The site on this target, an X8 domain-containing protein from Dendrobium, poses an awkward chemical problem. It is mostly loop, with aromatic and aliphatic side chains scattered among glycines and polar residues. A binder has to cover the greasy parts while replacing the hydrogen bonds that the polar parts would otherwise make with water. Nobody has measured binding here: every structure and outcome below comes from a prediction model.

Target sequence: MLQAKRWCIAYPGANPGNLQNDINNICSSIDCSSIQPGGSCYQPNDLVSHASVVFNLYYKAHSSQPSACNFGGDAMFSLSDPCKDQFSVTL

Starting nanobody (VHH): QVQLQESGGGLVQAGGSLRLSCAASGSISDNYYMGWYRQAPGKQRELVAHSHSRHPTIYADSVKGRFTISRDNAKNTVYLQMNSLKPEDTAVYYCNAIDMGSDTPDGDYWGQGTQVTVSS

Predicted structure:
């Protein structure tokens, strides 16, 4: 189905502190080695990209439910894989 | 469940304007995030505009400054105002609604699409 191609990513304008807290909380229970140095999703090495990969890991681990892609309103859906694709959206 | 119906597409000359509408048959609350997407022949579907209740609206770089998404909750309708249209805007435009409070995959709704054709 078309919905199987959705990814959960960080909203580009989200508060950096909130994103870092979300990463820390999620990665305490989910394997986030992919965003560590040497990981397949480490590049680009920036907070929004890493939060997007981590948000998507959480989302997929929760049966891809829309409620699992909220993060206090700091997440959005994407048609592009945050690990493989550079996404570019503007305010 | 929610059903979405797009309208307002058509043939328009470059530099012209169109206003797309997306009418919802079910109740749309603040928990629903609304967006417009488009798909040209041979291309992947892409985000055009995404309405977010807690953050500024997001637009694709290619439409920024020309397109405006808006929402009329009383009419249960989302709009896309398209100005300064270009031939590269030619596509089928889709409305999308996601119930961000849903704990099941069936909270993600799409319309059937409306064709926009911009002639040079």

Numbering runs sequentially along each chain, without an antibody scheme. Replacements are always in the binder, and each trial is compared with the reference, meaning the best design so far.

At the start, the binder's CDR2 lies against target Tyr11, Gly73 and Met76, while CDR3 covers target Pro66 and Phe77 and reaches target Arg6.

## Trial 1: position 100

Under Met100Trp, predicted binding to the target is worse. The flexible methionine in CDR3 rests against target Phe77, whereas the tryptophan variant cannot be placed reliably. A rigid indole may be hard to accommodate with the loop arranged this way.

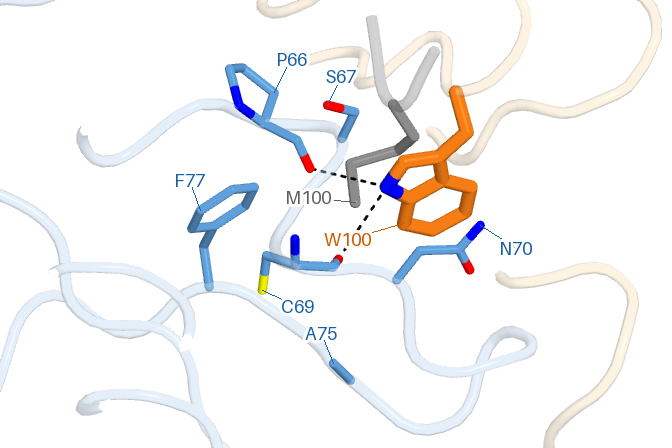
Met100Trp near target Pro66, Asn70 and Phe77, with the old side chain gray, the new one orange and target residues blue. These views use one predicted model apiece and draw its polar contacts as dashes; a bond that most other predictions lack is treated as absent in the text.

## Trial 2: position 56

Predicted binding, given Pro56Gln, stays about level. Both residues hydrogen-bond to target Tyr11 through the CDR2 backbone, which probably explains the indifference to side chain. Nearby contacts shuffle a little, and proline stays.

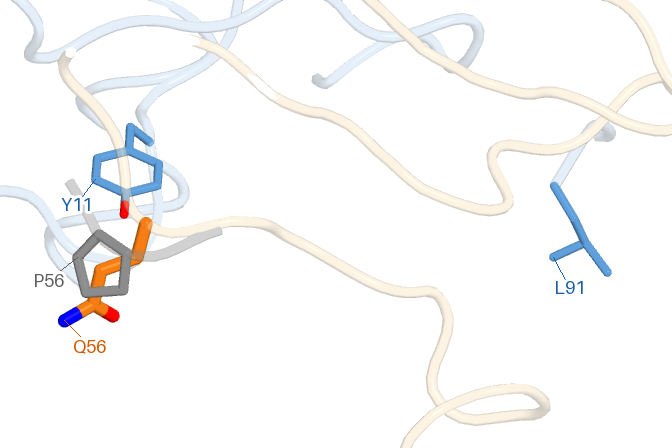
Pro56Gln with target Tyr11 and Leu91.

## Trial 3: position 96

Flag on Asn96Ile: possible affinity loss in the model. This asparagine at the base of CDR3 hydrogen-bonds to target Arg6. Isoleucine has no polar side-chain group to offer the arginine, a plausible reason why the variant finds no convincing position.

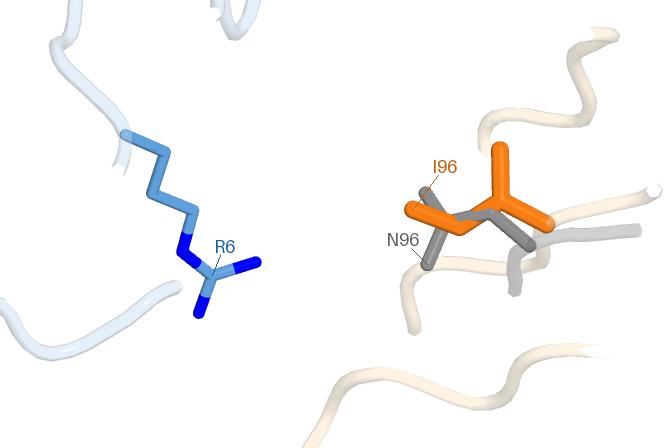
Asn96Ile with target Arg6.

## Trial 4: positions 55, 58, 98 and 108

Under His55Tyr + Ile58Phe + Ile98Leu + Asp108Val, modelled binding is worse. In the reference, His55 and Ile58 flank target Tyr11, Ile98 covers target Pro66 and Phe77, and Asp108 forms a salt bridge with target Arg6. Valine cannot make that bridge, but with four changes and no dependable complex, the blame cannot be assigned.

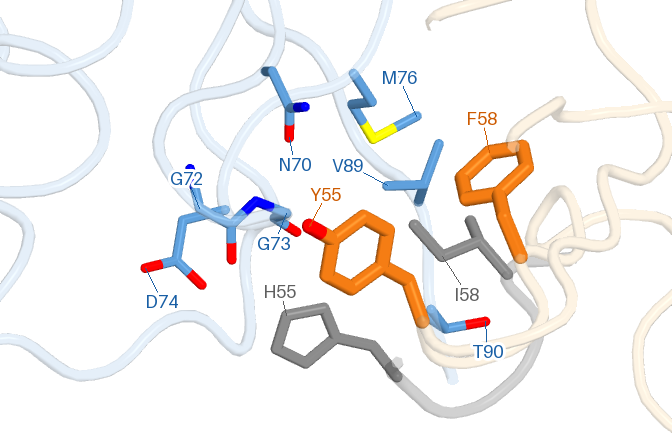
His55Tyr and Ile58Phe, laid onto the reference pose, near target Gly73, Met76 and Val89.

## Trial 5: positions 33, 101, 105 and 108

With Tyr33Phe + Gly101Asn + Pro105Ser + Asp108His, predicted binding drops. The first three original residues only graze the target, although glycine and proline may help shape CDR3. The charge facing target Arg6 is removed again, a reasonable but unisolated suspect, and the variant's placement is uncertain.

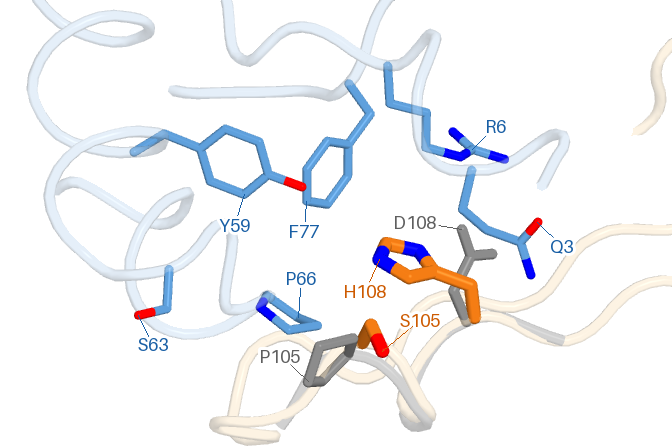
Asp108His and Pro105Ser, laid onto the reference pose, near target Arg6, Ser63 and Pro66.

## Trial 6: positions 54, 55, 98 and 104

The model flags Arg54Leu + His55Tyr + Ile98Leu + Thr104Leu as a possible affinity loss. Arg54 and Thr104 are peripheral in the reference, while His55 hydrogen-bonds to the backbone of target Gly73 and Ile98 sits on target Phe77. No trustworthy complex emerges to show which change matters.

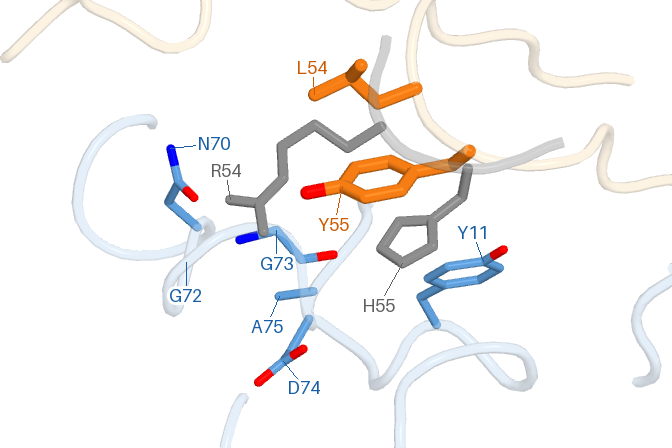
His55Tyr and Arg54Leu near target Tyr11, Gly72, Gly73 and Asp74.

## Trial 7: position 101

Under Gly101His, predicted binding is essentially unaffected. The CDR3 glycine only brushes target Ser67, so there is little contact to lose. The histidine variant has no reliable placement, however, making this weak evidence of tolerance. The starting design remains the reference.

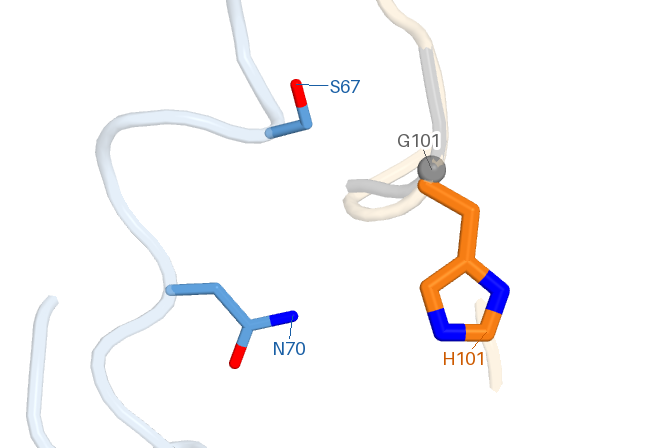
Gly101His with target Ser67 and Asn70.

## Trial 8: positions 50, 55, 102 and 106

Predicted binding, given His50Val + His55Tyr + Ser102Leu + Asp106Phe, rises sharply. In CDR2, Val50 meets target Tyr11, where histidine only skimmed target Met76. Tyr55 trades the histidine's bond to target Gly73 for a wider footprint: its ring lies along target Tyr11, Gly13 and Ala14, and it hydrogen-bonds to target Asn18 and Asp74.

In CDR3, Leu102 gives up the serine's contacts with target Pro66 and Ser67, while Phe106 covers target Pro66 and Phe77, where aspartate had no lasting contact. Binder Tyr33 also settles against target Met76 and bonds to the backbone of target Phe77.

Better burial of both target aromatics is a likely explanation, though no replacement earns individual credit. His55Tyr, after all, also appears in trials 4 and 6. All four are carried forward as the new reference.

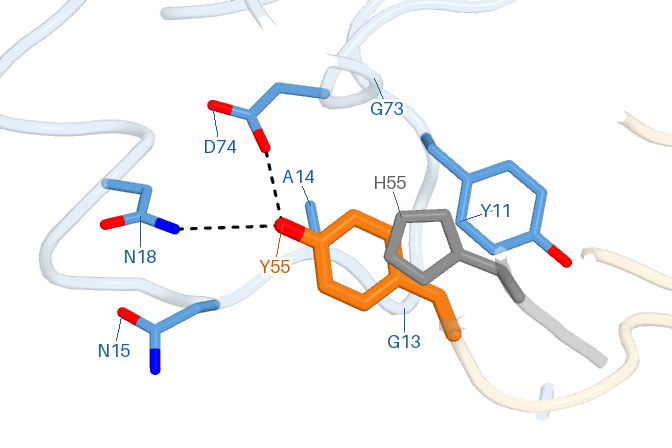
His55Tyr with target Tyr11, Gly13, Ala14, Asn18 and Asp74.

## Trial 9: position 100

Flag on Met100Trp: possible affinity gain in the model. In this reference the methionine has left target Phe77 and lies by target Asn70 and Gly73. Tryptophan spans target Cys69, Asn70 and Phe77, and binder Arg54 gains a hydrogen bond to the backbone of target Gly72.

The same replacement lost ground in trial 1, so its value depends on the surrounding residues. Presumably the rearranged interface leaves a space that the indole can fill. Trp100 joins the reference.

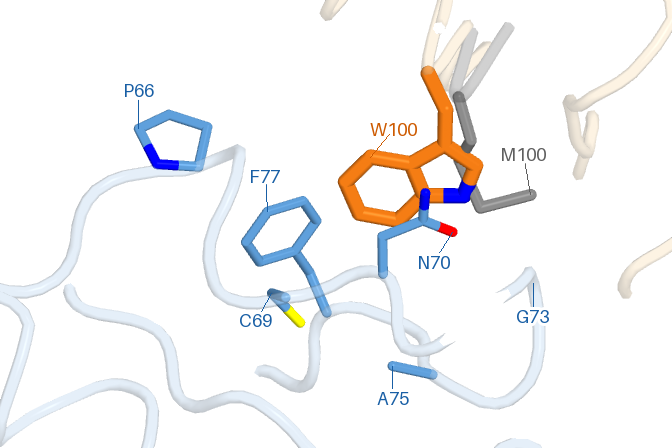
Met100Trp with target Cys69, Asn70 and Phe77.

## Trial 10: position 58

Under Ile58Thr, modelled binding is much worse. Threonine keeps the isoleucine's contacts with target Tyr11 and Pro12 and adds target Leu91. Elsewhere, binder Arg45 loses target Leu79 and binder Tyr55 loses target Asn15. A hydroxyl may be unwelcome among these nonpolar neighbours, but the contacts do not explain so large a fall.

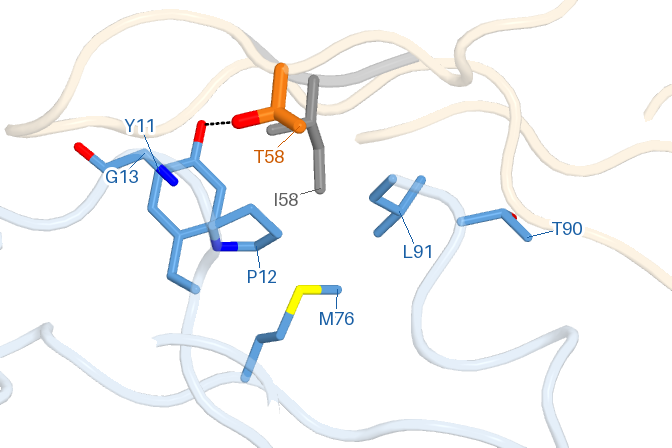
Ile58Thr with target Tyr11, Pro12 and Leu91.

## Trial 11: positions 33, 52, 54 and 106

With Tyr33Pro + His52Asp + Arg54Lys + Phe106Leu, predicted binding drops steeply. The originals hold target Met76 and Phe77 (Tyr33), Tyr11 and Gly73 (His52), Gly72 (Arg54), and Pro66 and Phe77 (Phe106). The variant docks differently, with Pro33 and Asp52 at target Ser67, Leu106 at target Asn25 and Lys54 free. Removing three rings together probably leaves too little to hold the earlier orientation.

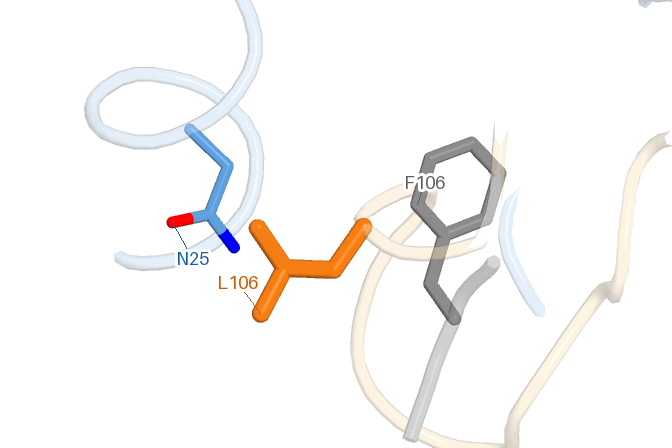
Phe106Leu with target Asn25, the old binder laid onto the new pose.

## Trial 12: positions 50, 55, 100 and 103

The model flags Val50His + Tyr55Gly + Trp100Met + Asp103Gly as a possible large affinity loss. Asp103 has no steady partner, but Val50 and Tyr55 both cover target Tyr11, and Trp100 covers target Phe77. The variant cannot be docked with confidence, consistent with weakening both aromatic patches at once.

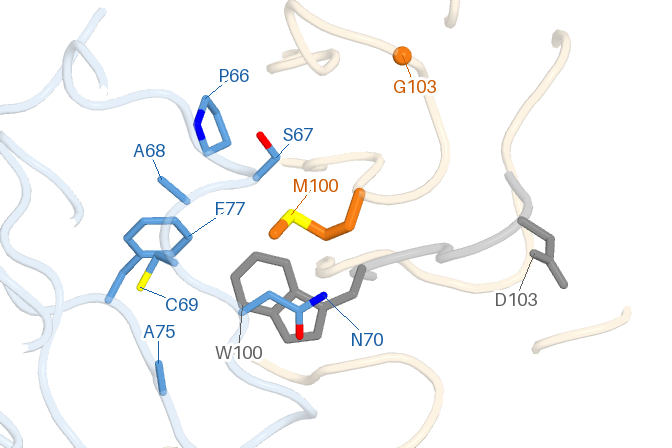
Trp100Met and Asp103Gly near target Pro66, Cys69, Asn70 and Phe77.

## Trial 13: positions 56, 57, 59 and 100

Under Pro56His + Thr57Tyr + Tyr59Asn + Trp100Asn, predicted binding is much worse. Pro56 and Tyr59 make backbone hydrogen bonds to target Tyr11 and Thr90 respectively, with Thr57 in light contact between them. Such bonds depend on the shape of CDR2, which three changes could disturb, and asparagine is a poor substitute for the indole on target Phe77. Both explanations are tentative, since no clear complex results.

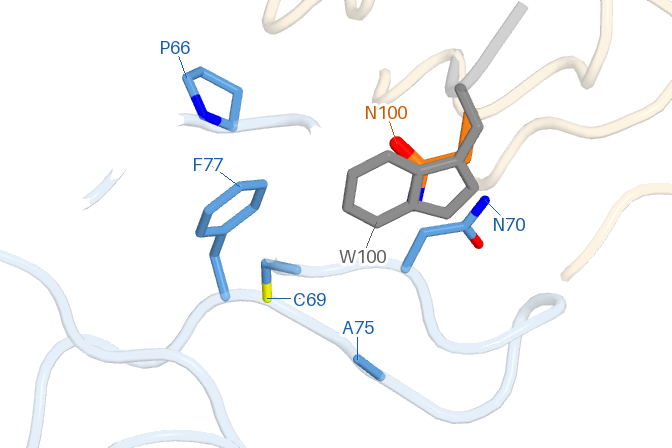
Trp100Asn, laid onto the reference pose, near target Cys69, Asn70 and Phe77.

## Trial 14: positions 33, 55, 59 and 108

Predicted binding, given Tyr33Phe + Tyr55Gln + Tyr59Gln + Asp108Gly, falls a long way. Phenylalanine lacks the hydroxyl that Tyr33 can offer the backbone of target Phe77, glutamine at 55 has no ring to lay on target Tyr11, and glycine cannot pair with target Arg6. Tyr59 bonds to target Thr90 through backbone, so its side-chain role is less clear. The variant's position is unresolved, and any of these could contribute.

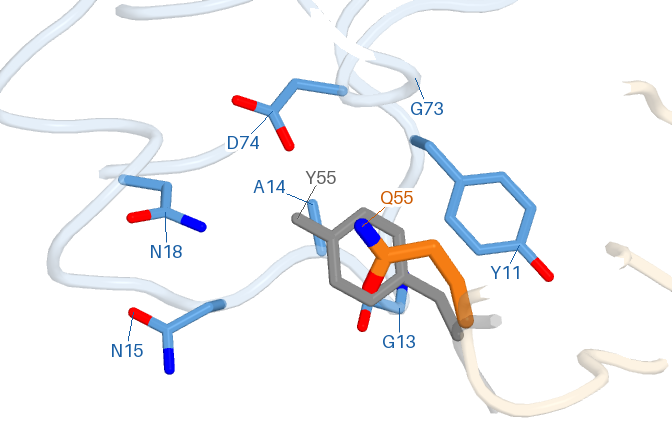
Tyr55Gln with target Tyr11, Gly13, Asn18 and Asp74.

## Trial 15: positions 30, 53, 57 and 58

Flag on Asp30Ser + Ser53Ile + Thr57Ser + Ile58Ala: possible affinity gain in the model. Positions 30 and 53 make no lasting contact before or after, and 57 remains marginal. Where Ile58 leaned on target Tyr11 and Pro12, Ala58 makes a backbone hydrogen bond to Tyr11 and nestles against target Val89 and Thr90.

Binder Tyr32, Leu47 and Lys64 gain contacts with target Gly73, Val89 and Thr90 respectively, while binder Tyr55 loses target Asn15 and Asn18 and binder Pro56 loses target Gly13. A lone methyl may let CDR2 sit closer than branched isoleucine or threonine does, though alanine is not tested alone. All four replacements enter the reference.

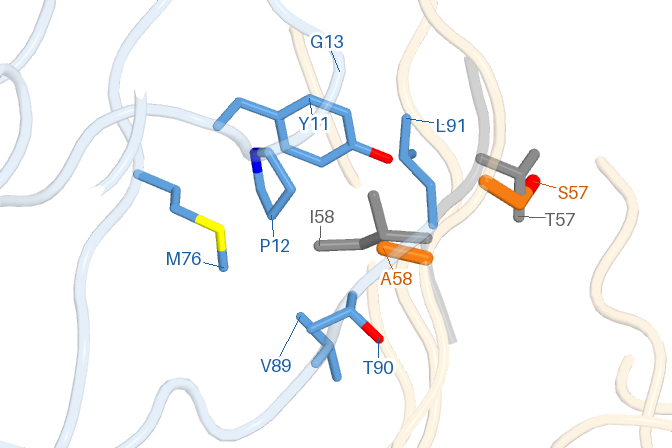
Ile58Ala and Thr57Ser with target Tyr11, Val89, Thr90 and Leu91.

## Trial 16: position 104

Under Thr104Ala, modelled binding is about the same. Neither side chain engages the target from this part of CDR3. The backbone bond from binder Ala58 to target Tyr11 disappears without evident cost, so it may be dispensable. Threonine stays.

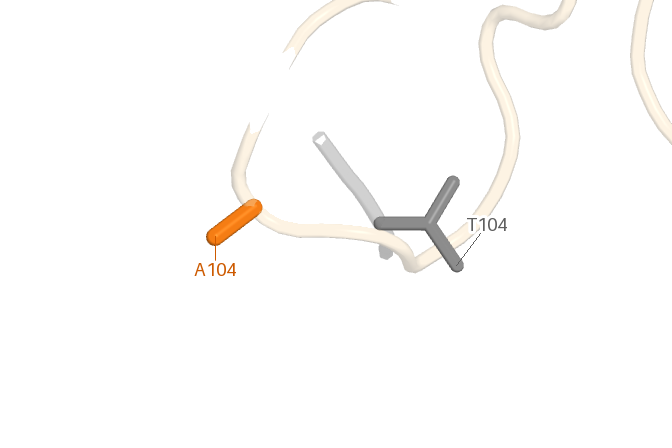
Thr104Ala, with no target residue close enough to be drawn.

## Trial 17: position 28

With Ile28Leu, predicted binding stays roughly level. This conservative CDR1 replacement has no steady target contact in either form. Binder Leu47 picks up target Ser88 while binder Tyr32 loses target Gly73, and the reference is unchanged.

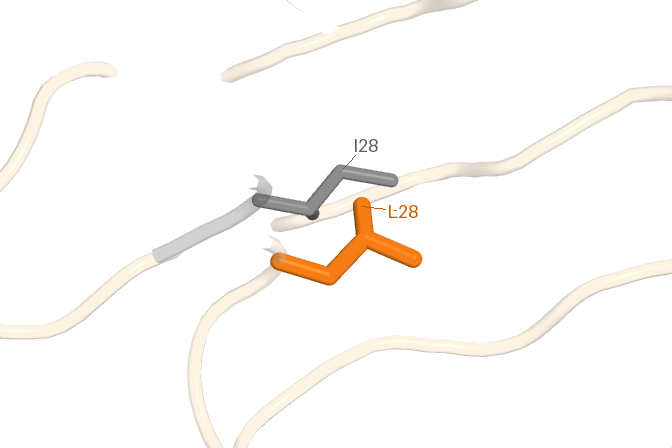
Ile28Leu, with no target residue near enough to show.

## Trial 18: positions 50, 57, 58 and 100

The model flags Val50His + Ser57Thr + Ala58Glu + Trp100Met as a possible large affinity loss. Three are reversions, affecting Val50 on target Tyr11, the marginal Ser57, and Trp100 on target Asn70 and Phe77. The fourth puts a long, charged side chain where alanine fits against target Val89 and Thr90. Crowding and lost nonpolar contact are both plausible, but there is no credible complex to check them against.

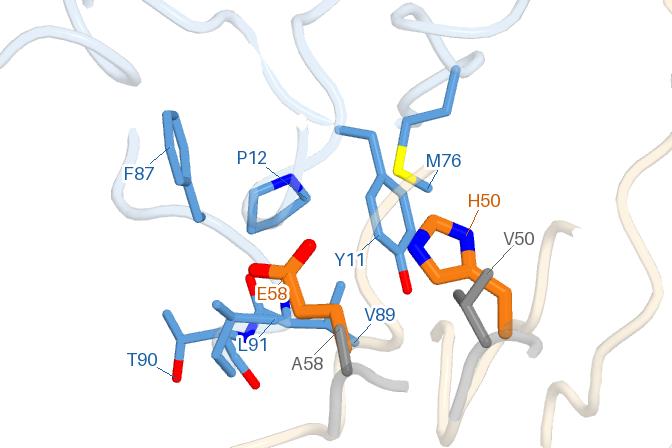
Ala58Glu and Val50His, laid onto the reference pose, near target Tyr11, Met76, Val89 and Thr90.

## What this target wants

The best design overall is the one from trial 15, carrying Asp30Ser + His50Val + Ser53Ile + His55Tyr + Thr57Ser + Ile58Ala + Met100Trp + Ser102Leu + Asp106Phe. Its interface is modelled with confidence, and it is predicted to bind far better than the start.

Final sequence: QVQLQESGGGLVQAGGSLRLSCAASGSISSNYYMGWYRQAPGKQRELVAVSHIRYPSAYADSVKGRFTISRDNAKNTVYLQMNSLKPEDTAVYYCNAIDWGLDTPFGDYWGQGTQVTVSS

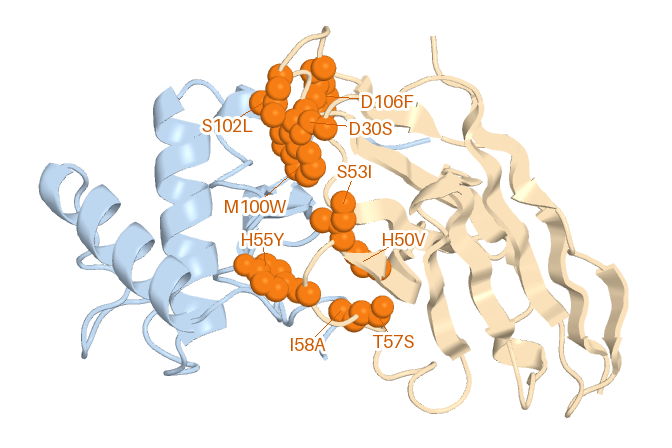
The final complex, with the target pale blue, the binder pale orange and side chains that differ from the start as orange spheres.

The predictions favor covering two aromatic patches. Around target Tyr11, they favor compact, nonpolar Val50 with the rings of His52 and Tyr55, the latter also hydrogen-bonding to target Asp74. Around target Phe77 and Pro66, they favor large hydrophobic side chains at binder positions 98, 100 and 106, with Tyr33 on neighbouring target Met76. Tryptophan at 100 helps only once the trial 8 replacements are present.

At the edges, the favored design has small Ala58 against target Val89 and Thr90, backbone hydrogen bonds from binder positions 56 and 59, and complementary charges: binder Asp108 to target Arg6, and binder Arg54 to target Asp74. Conservative changes at binder positions 28 and 104 make little predicted difference.

The predictions argue against threonine at 58, isoleucine at 96 (tested in the starting design), and combinations that strip interface rings or the charge at 108. Most of these preferences come from grouped replacements, so they are firmer as a pattern than as rules for single residues.